Client: Which surface of the target, a LapB repeat-containing protein from Listeria, does this nanobody cover?

Consultant: Mostly loops, where small nonpolar side chains mix with polar and acidic ones. All structures and binding outcomes here are computed, not measured.

Client: The target sequence is QKTFIVHILKNPAPIITVDPEITYPKTVTKTEAELLQAVNAKTNDGSPLVSDMNDKVKWGVPGDYEVTLNAVNEDGVAAEAKTFIV
The starting nanobody is QVQLVESGGGLVQAGDSLRLSCAASGRTSLVLAMGWFRQAPGKERERVASIIPVYNKTDYADSVKGRFTISRDNAKRTLYLQMNTLKPEDTAVYYCAAQVGTEWRYWGQGTQVTVSS
Both are numbered sequentially, with no antibody scheme. Is it correct to say that K57N outperforms this parent?

Consultant: No, predicted binding is on par. In CDR2, both lysine and asparagine hydrogen-bond to the backbone of target Glu74, so the positive charge seems dispensable. We keep the parent unless a mutant beats it.

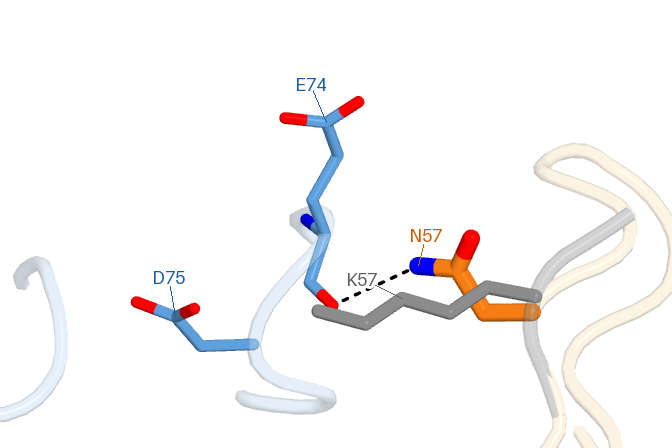
K57N beside target Glu74 and Asp75, with the old side chain gray, the new orange and target residues blue. In every panel, a dashed line is a polar contact in that particular model; the text goes by what most predictions agree on, which may be fewer bonds.

Client: Does S29F improve recognition?

Consultant: No, predicted recognition worsens sharply. Ser29 in CDR1 hydrogen-bonds to target Asp55, whereas the mutant has no reliable docking position. A rigid, nonpolar ring may suit this acidic spot poorly.

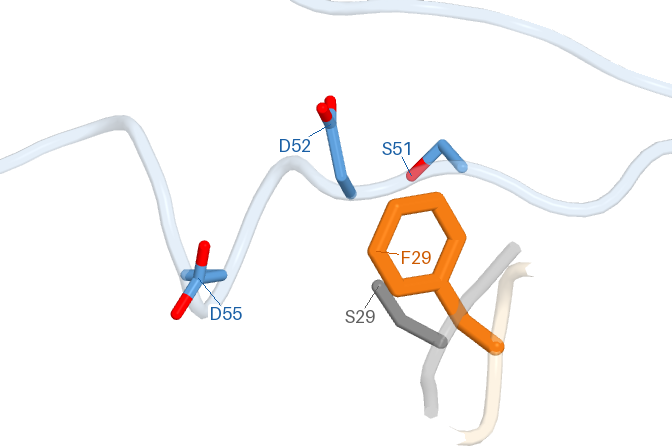
S29F near target Ser51, Asp52 and Asp55.

Client: Gain, loss or no change from L32D+G101A?

Consultant: A large predicted loss, with no dependable placement. CDR1's Leu32 rests against target Asn70, Ala71 and Val72, while CDR3's Gly101 grazes Asn70 and Ala78. Burying a charge there could be costly, but either substitution may be responsible.

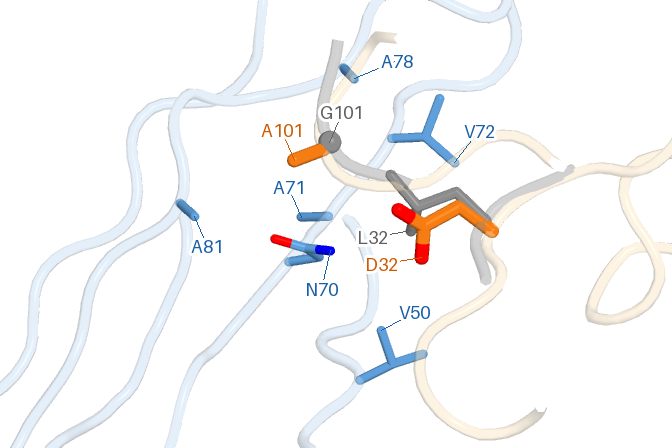
L32D+G101A laid onto the parent's pose, near target Asn70, Ala71, Val72 and Ala78.

Client: Categorise L32V+Y55I: affinity-enhancing, affinity-reducing or affinity-neutral.

Consultant: Strongly affinity-reducing in the prediction, and the docking is uncertain. The binder's Tyr55, in CDR2, lies against target Pro48, Val72, Asn73 and Glu74, hydrogen-bonding to Ser47 and the Val72 backbone. Shrinking both it and Leu32 probably leaves Val72 poorly covered.

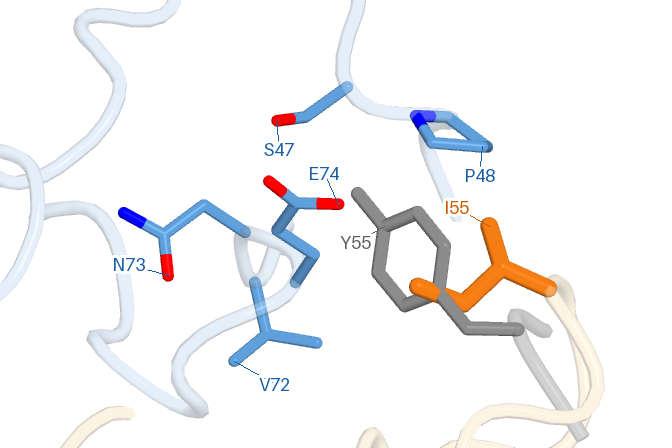
Y55I amid target Ser47, Pro48, Val72, Asn73 and Glu74.

Client: Would R27H+G101H outperform the parent?

Consultant: No, it is predicted to match it. In CDR1, His27 keeps arginine's contact with target Asp55 and adds a hydrogen bond. His101 only brushes Ala78, and the binder's Val100 backbone gains a hydrogen bond to Asn70. These bring no net benefit, though glycine is evidently replaceable.

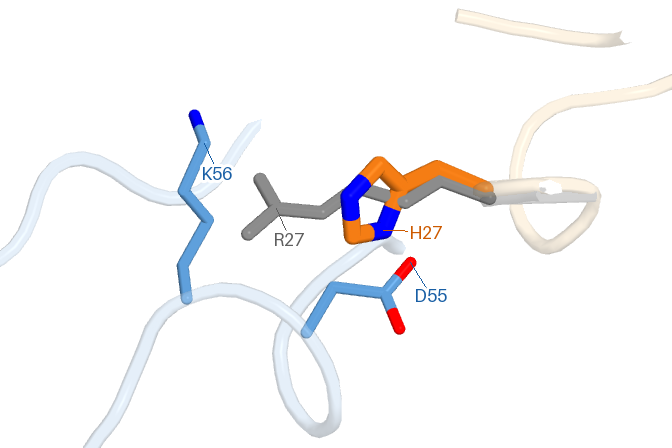
R27H beside target Asp55 and Lys56.

Client: Does Y55F confer better recognition?

Consultant: No, predicted recognition is unaffected. Phenylalanine loses the hydrogen bonds to target Ser47 and Val72 but still covers Pro48, Val72, Asn73 and Glu74. That suggests the ring matters more than the hydroxyl.

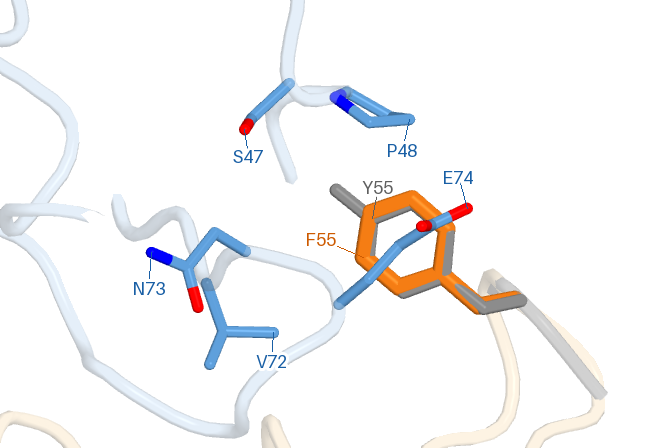
Y55F amid target Ser47, Pro48, Val72, Asn73 and Glu74.

Client: Is L32F+G101D a gain, a loss or no change?

Consultant: A large predicted loss, without a credible bound arrangement. Phenylalanine may crowd leucine's place against target Asn70 through Val72, or aspartate may be unwelcome near Ala78. This pair cannot separate the two.

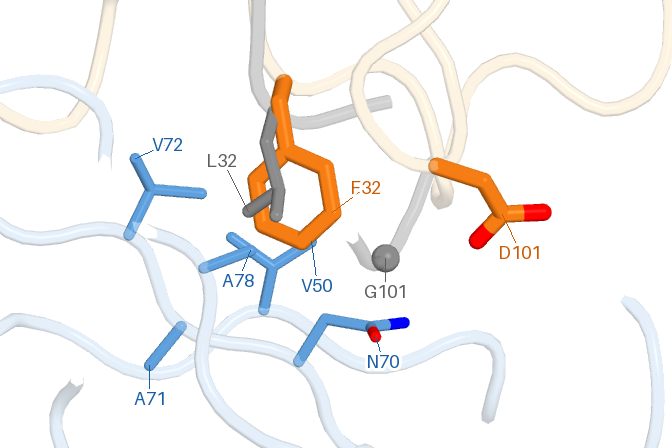
L32F+G101D near target Val50, Asn70, Ala71, Val72 and Ala78.

Client: How would you categorise P53L+V100E?

Consultant: Affinity-enhancing, as predicted, and it becomes the parent. Neither proline nor leucine at CDR2 position 53 touches the target consistently, and CDR3's Glu100 skims Asn70 just as valine does. The contacts don't explain the gain.

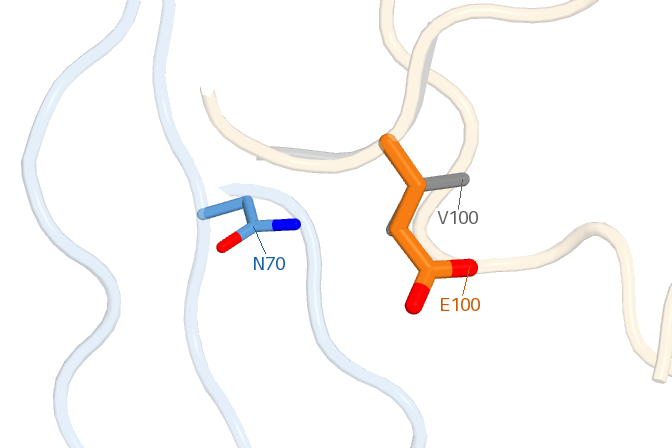
V100E near target Asn70.

Client: Is it correct that L32I+Y55V outperforms this new parent?

Consultant: No, it is predicted to underperform badly, with no trustworthy pose. Isoleucine is as nonpolar as Leu32 but branches nearer the backbone, and valine lacks Tyr55's broad face. Either could spoil the fit around target Val72.

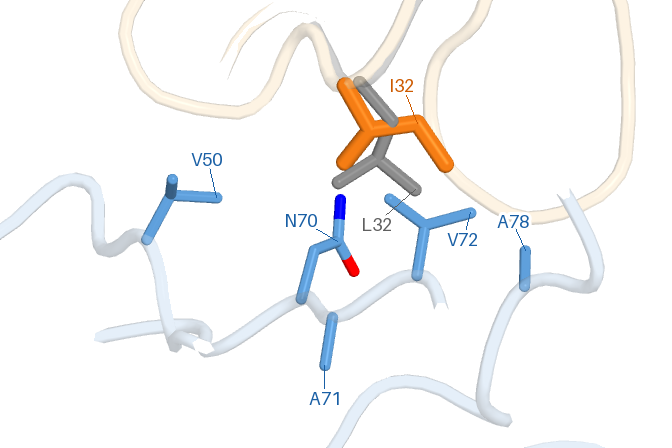
L32I near target Val50, Asn70, Ala71, Val72 and Ala78.

Client: Is recognition improved by S29R?

Consultant: No, it is unchanged in the model. Arginine trades serine's hydrogen bond for a salt bridge with target Asp55 and also touches Asp52 and Asn54. Size alone is therefore unlikely to explain phenylalanine's result, since a long, flexible, polar side chain fits.

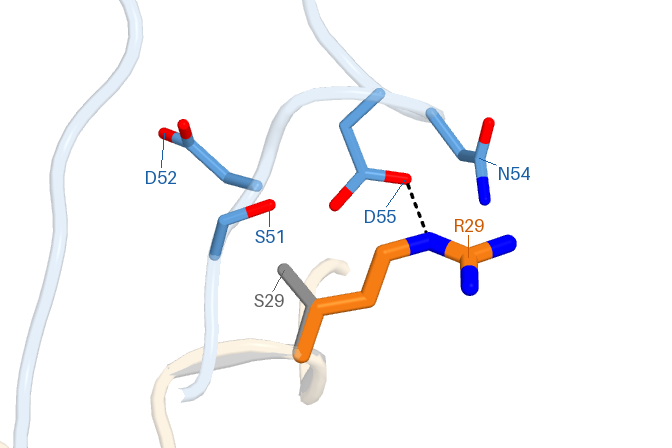
S29R near target Ser51, Asp52, Asn54 and Asp55.

Client: Gain, loss or no change with S29L+L30M?

Consultant: A predicted loss. Leu29 touches target Asp55 but cannot hydrogen-bond to it. CDR1's Met30 keeps leucine's contacts with Val50, Ser51, Asp52 and Thr68 and reaches Leu69 and Asn70, yet its backbone hydrogen bond to Asn70 disappears. The binder's Leu32 also leaves Ala71. Extra packing apparently cannot offset these losses.

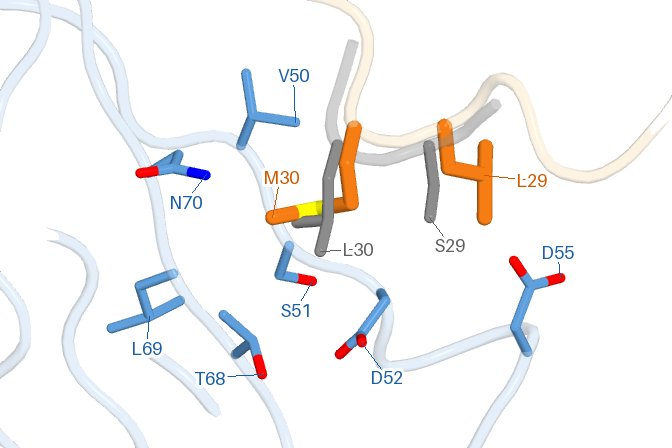
S29L+L30M near target Val50, Asp52, Asp55, Thr68 and Asn70.

Client: Which category does A33I fall into?

Consultant: Predicted affinity-enhancing, so it is carried forward. Ala33 in CDR1 makes no lasting target contact, while isoleucine reaches Gly76. Glycine leaves its backbone exposed, and a larger nonpolar neighbour plausibly fills the space beside it.

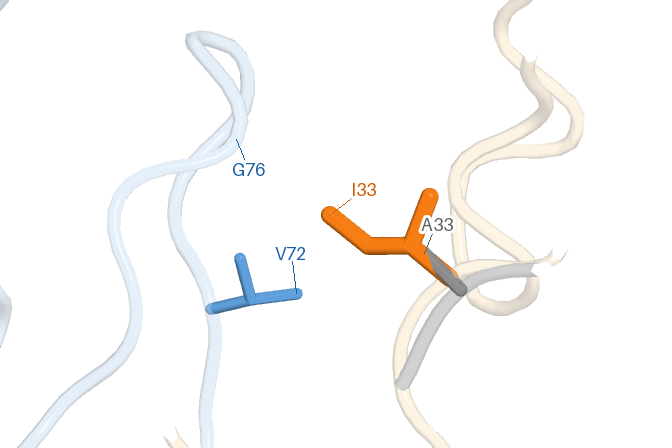
A33I near target Val72 and Gly76.

Client: Does R27K+Q99L outperform the parent carrying Ile33?

Consultant: Yes, it is predicted to, and it takes over as parent. Lys27 sits against target Asp55 as arginine does, and CDR3's Leu99, like glutamine, hardly meets Ala78. The contacts reveal no cause, and neither substitution can be credited alone.

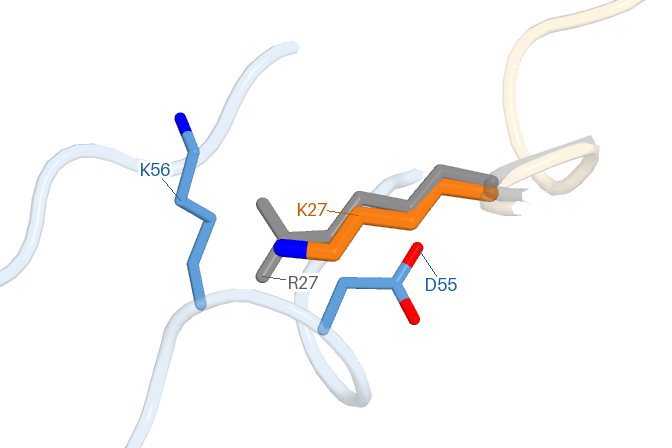
R27K beside target Asp55 and Lys56.

Client: Does K27E+L32N improve recognition?

Consultant: No, modelled recognition is far worse. Glu27 puts a negative charge next to target Asp55. Asn32 retains Val72 but gives up Asn70 and Ala71, and the binder's Leu30 loses Val50. Repulsion and poorer packing may both contribute.

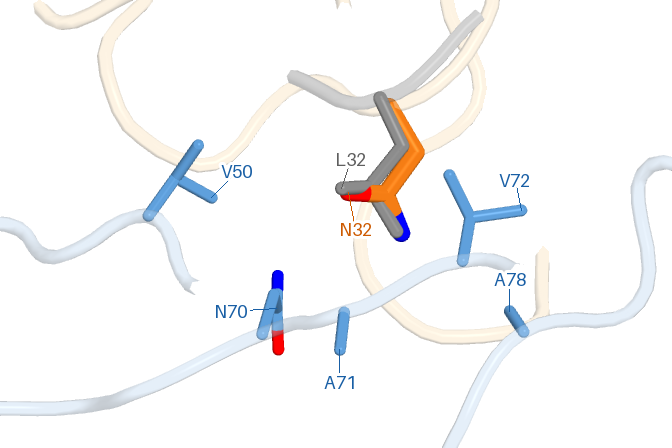
L32N near target Val50, Asn70, Ala71, Val72 and Ala78.

Client: Gain, loss or no change from T102K?

Consultant: No predicted change. In CDR3, lysine preserves threonine's contact with target Ala78 and adds a salt bridge to Glu80. Surface charge pairs often repay little beyond the cost of shedding water, which may apply here.

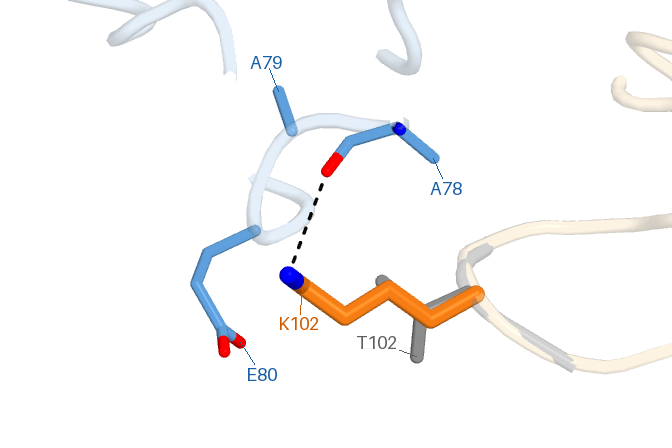
T102K near target Ala78, Ala79 and Glu80.

Client: Categorise S29T+L30Q.

Consultant: Strongly affinity-reducing, by prediction. Thr29 still hydrogen-bonds to target Asp55 but loses the bond this parent's serine makes to the Ser51 backbone. Gln30 hydrogen-bonds to Asn70 and the Thr68 backbone, but no longer packs against them or Val50. The binder's Leu32 trades Ala71 for Val50. Polar bonds seem a poor replacement for leucine's fit, though threonine may share the blame.

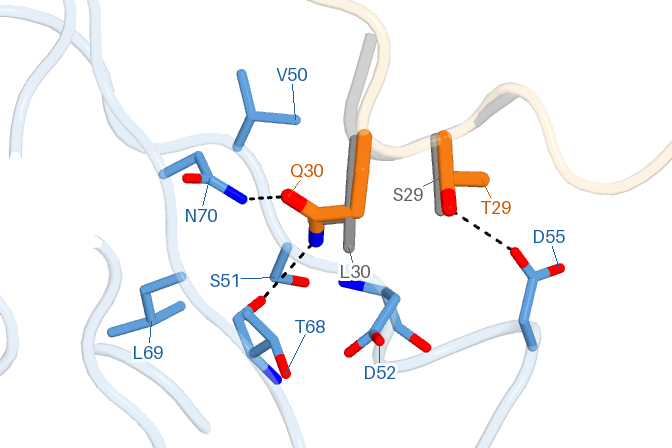
S29T+L30Q near target Val50, Ser51, Asp55, Thr68 and Asn70.

Client: Is it correct to say that Y55L+G101V outperforms the parent?

Consultant: No, it is predicted to fall far short, with no convincing placement. Leucine removes the ring covering target Pro48 and Val72 through Glu74, echoing the other aliphatic replacements, although Val101 could also interfere.

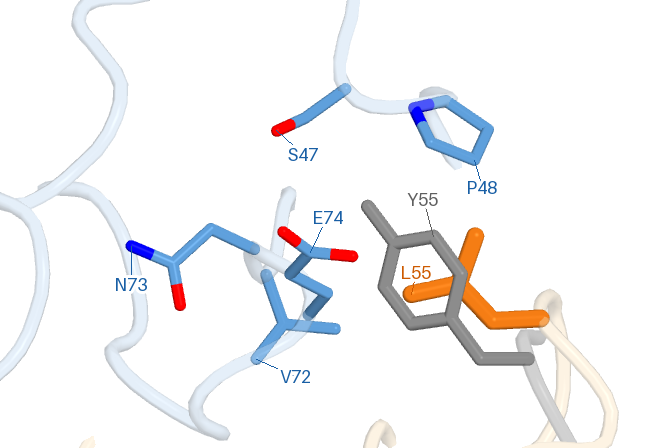
Y55L amid target Ser47, Pro48, Val72, Asn73 and Glu74.

Client: Which design is best overall?

Consultant: The one carrying R27K+A33I+P53L+Q99L+V100E. It is predicted to bind far better than the start, with moderate confidence in its interface.
Its sequence is QVQLVESGGGLVQAGDSLRLSCAASGKTSLVLIMGWFRQAPGKERERVASIILVYNKTDYADSVKGRFTISRDNAKRTLYLQMNTLKPEDTAVYYCAALEGTEWRYWGQGTQVTVSS

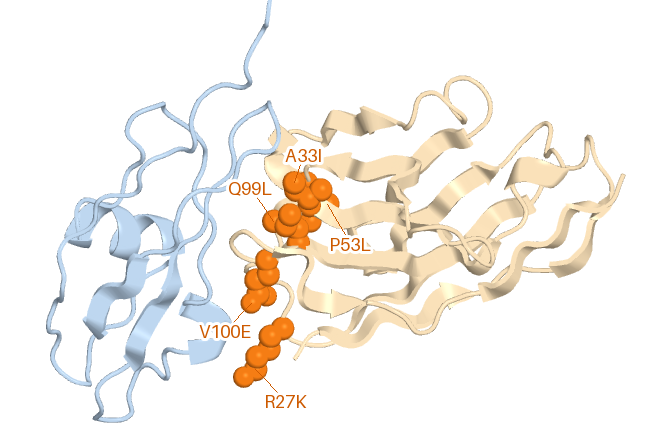
The final complex, target pale blue and binder pale orange, with side chains that differ from the start as orange spheres.

Client: What does this target want from a binder?

Consultant: The predictions favor a nonpolar core in CDR1: Leu30 across target Val50 through Asp52, Thr68 and Asn70, Leu32 against Asn70 through Val72, and Ile33 reaching Gly76. Binder position 55 does best with an aromatic ring, tyrosine or phenylalanine, over Pro48 and Val72 through Glu74. Facing target Asp55, serine or arginine suits position 29, and a basic residue suits 27. The binder's Leu53, Leu99 and Glu100 come from favorable pairs, with individual roles unresolved.

The predictions argue against replacing either core leucine, an aliphatic residue at 55, an acid at 27 or a bulky nonpolar residue at 29. Of these warnings, only phenylalanine at 29 rests on a single substitution. Adding salt bridges at the edge brings no expected gain.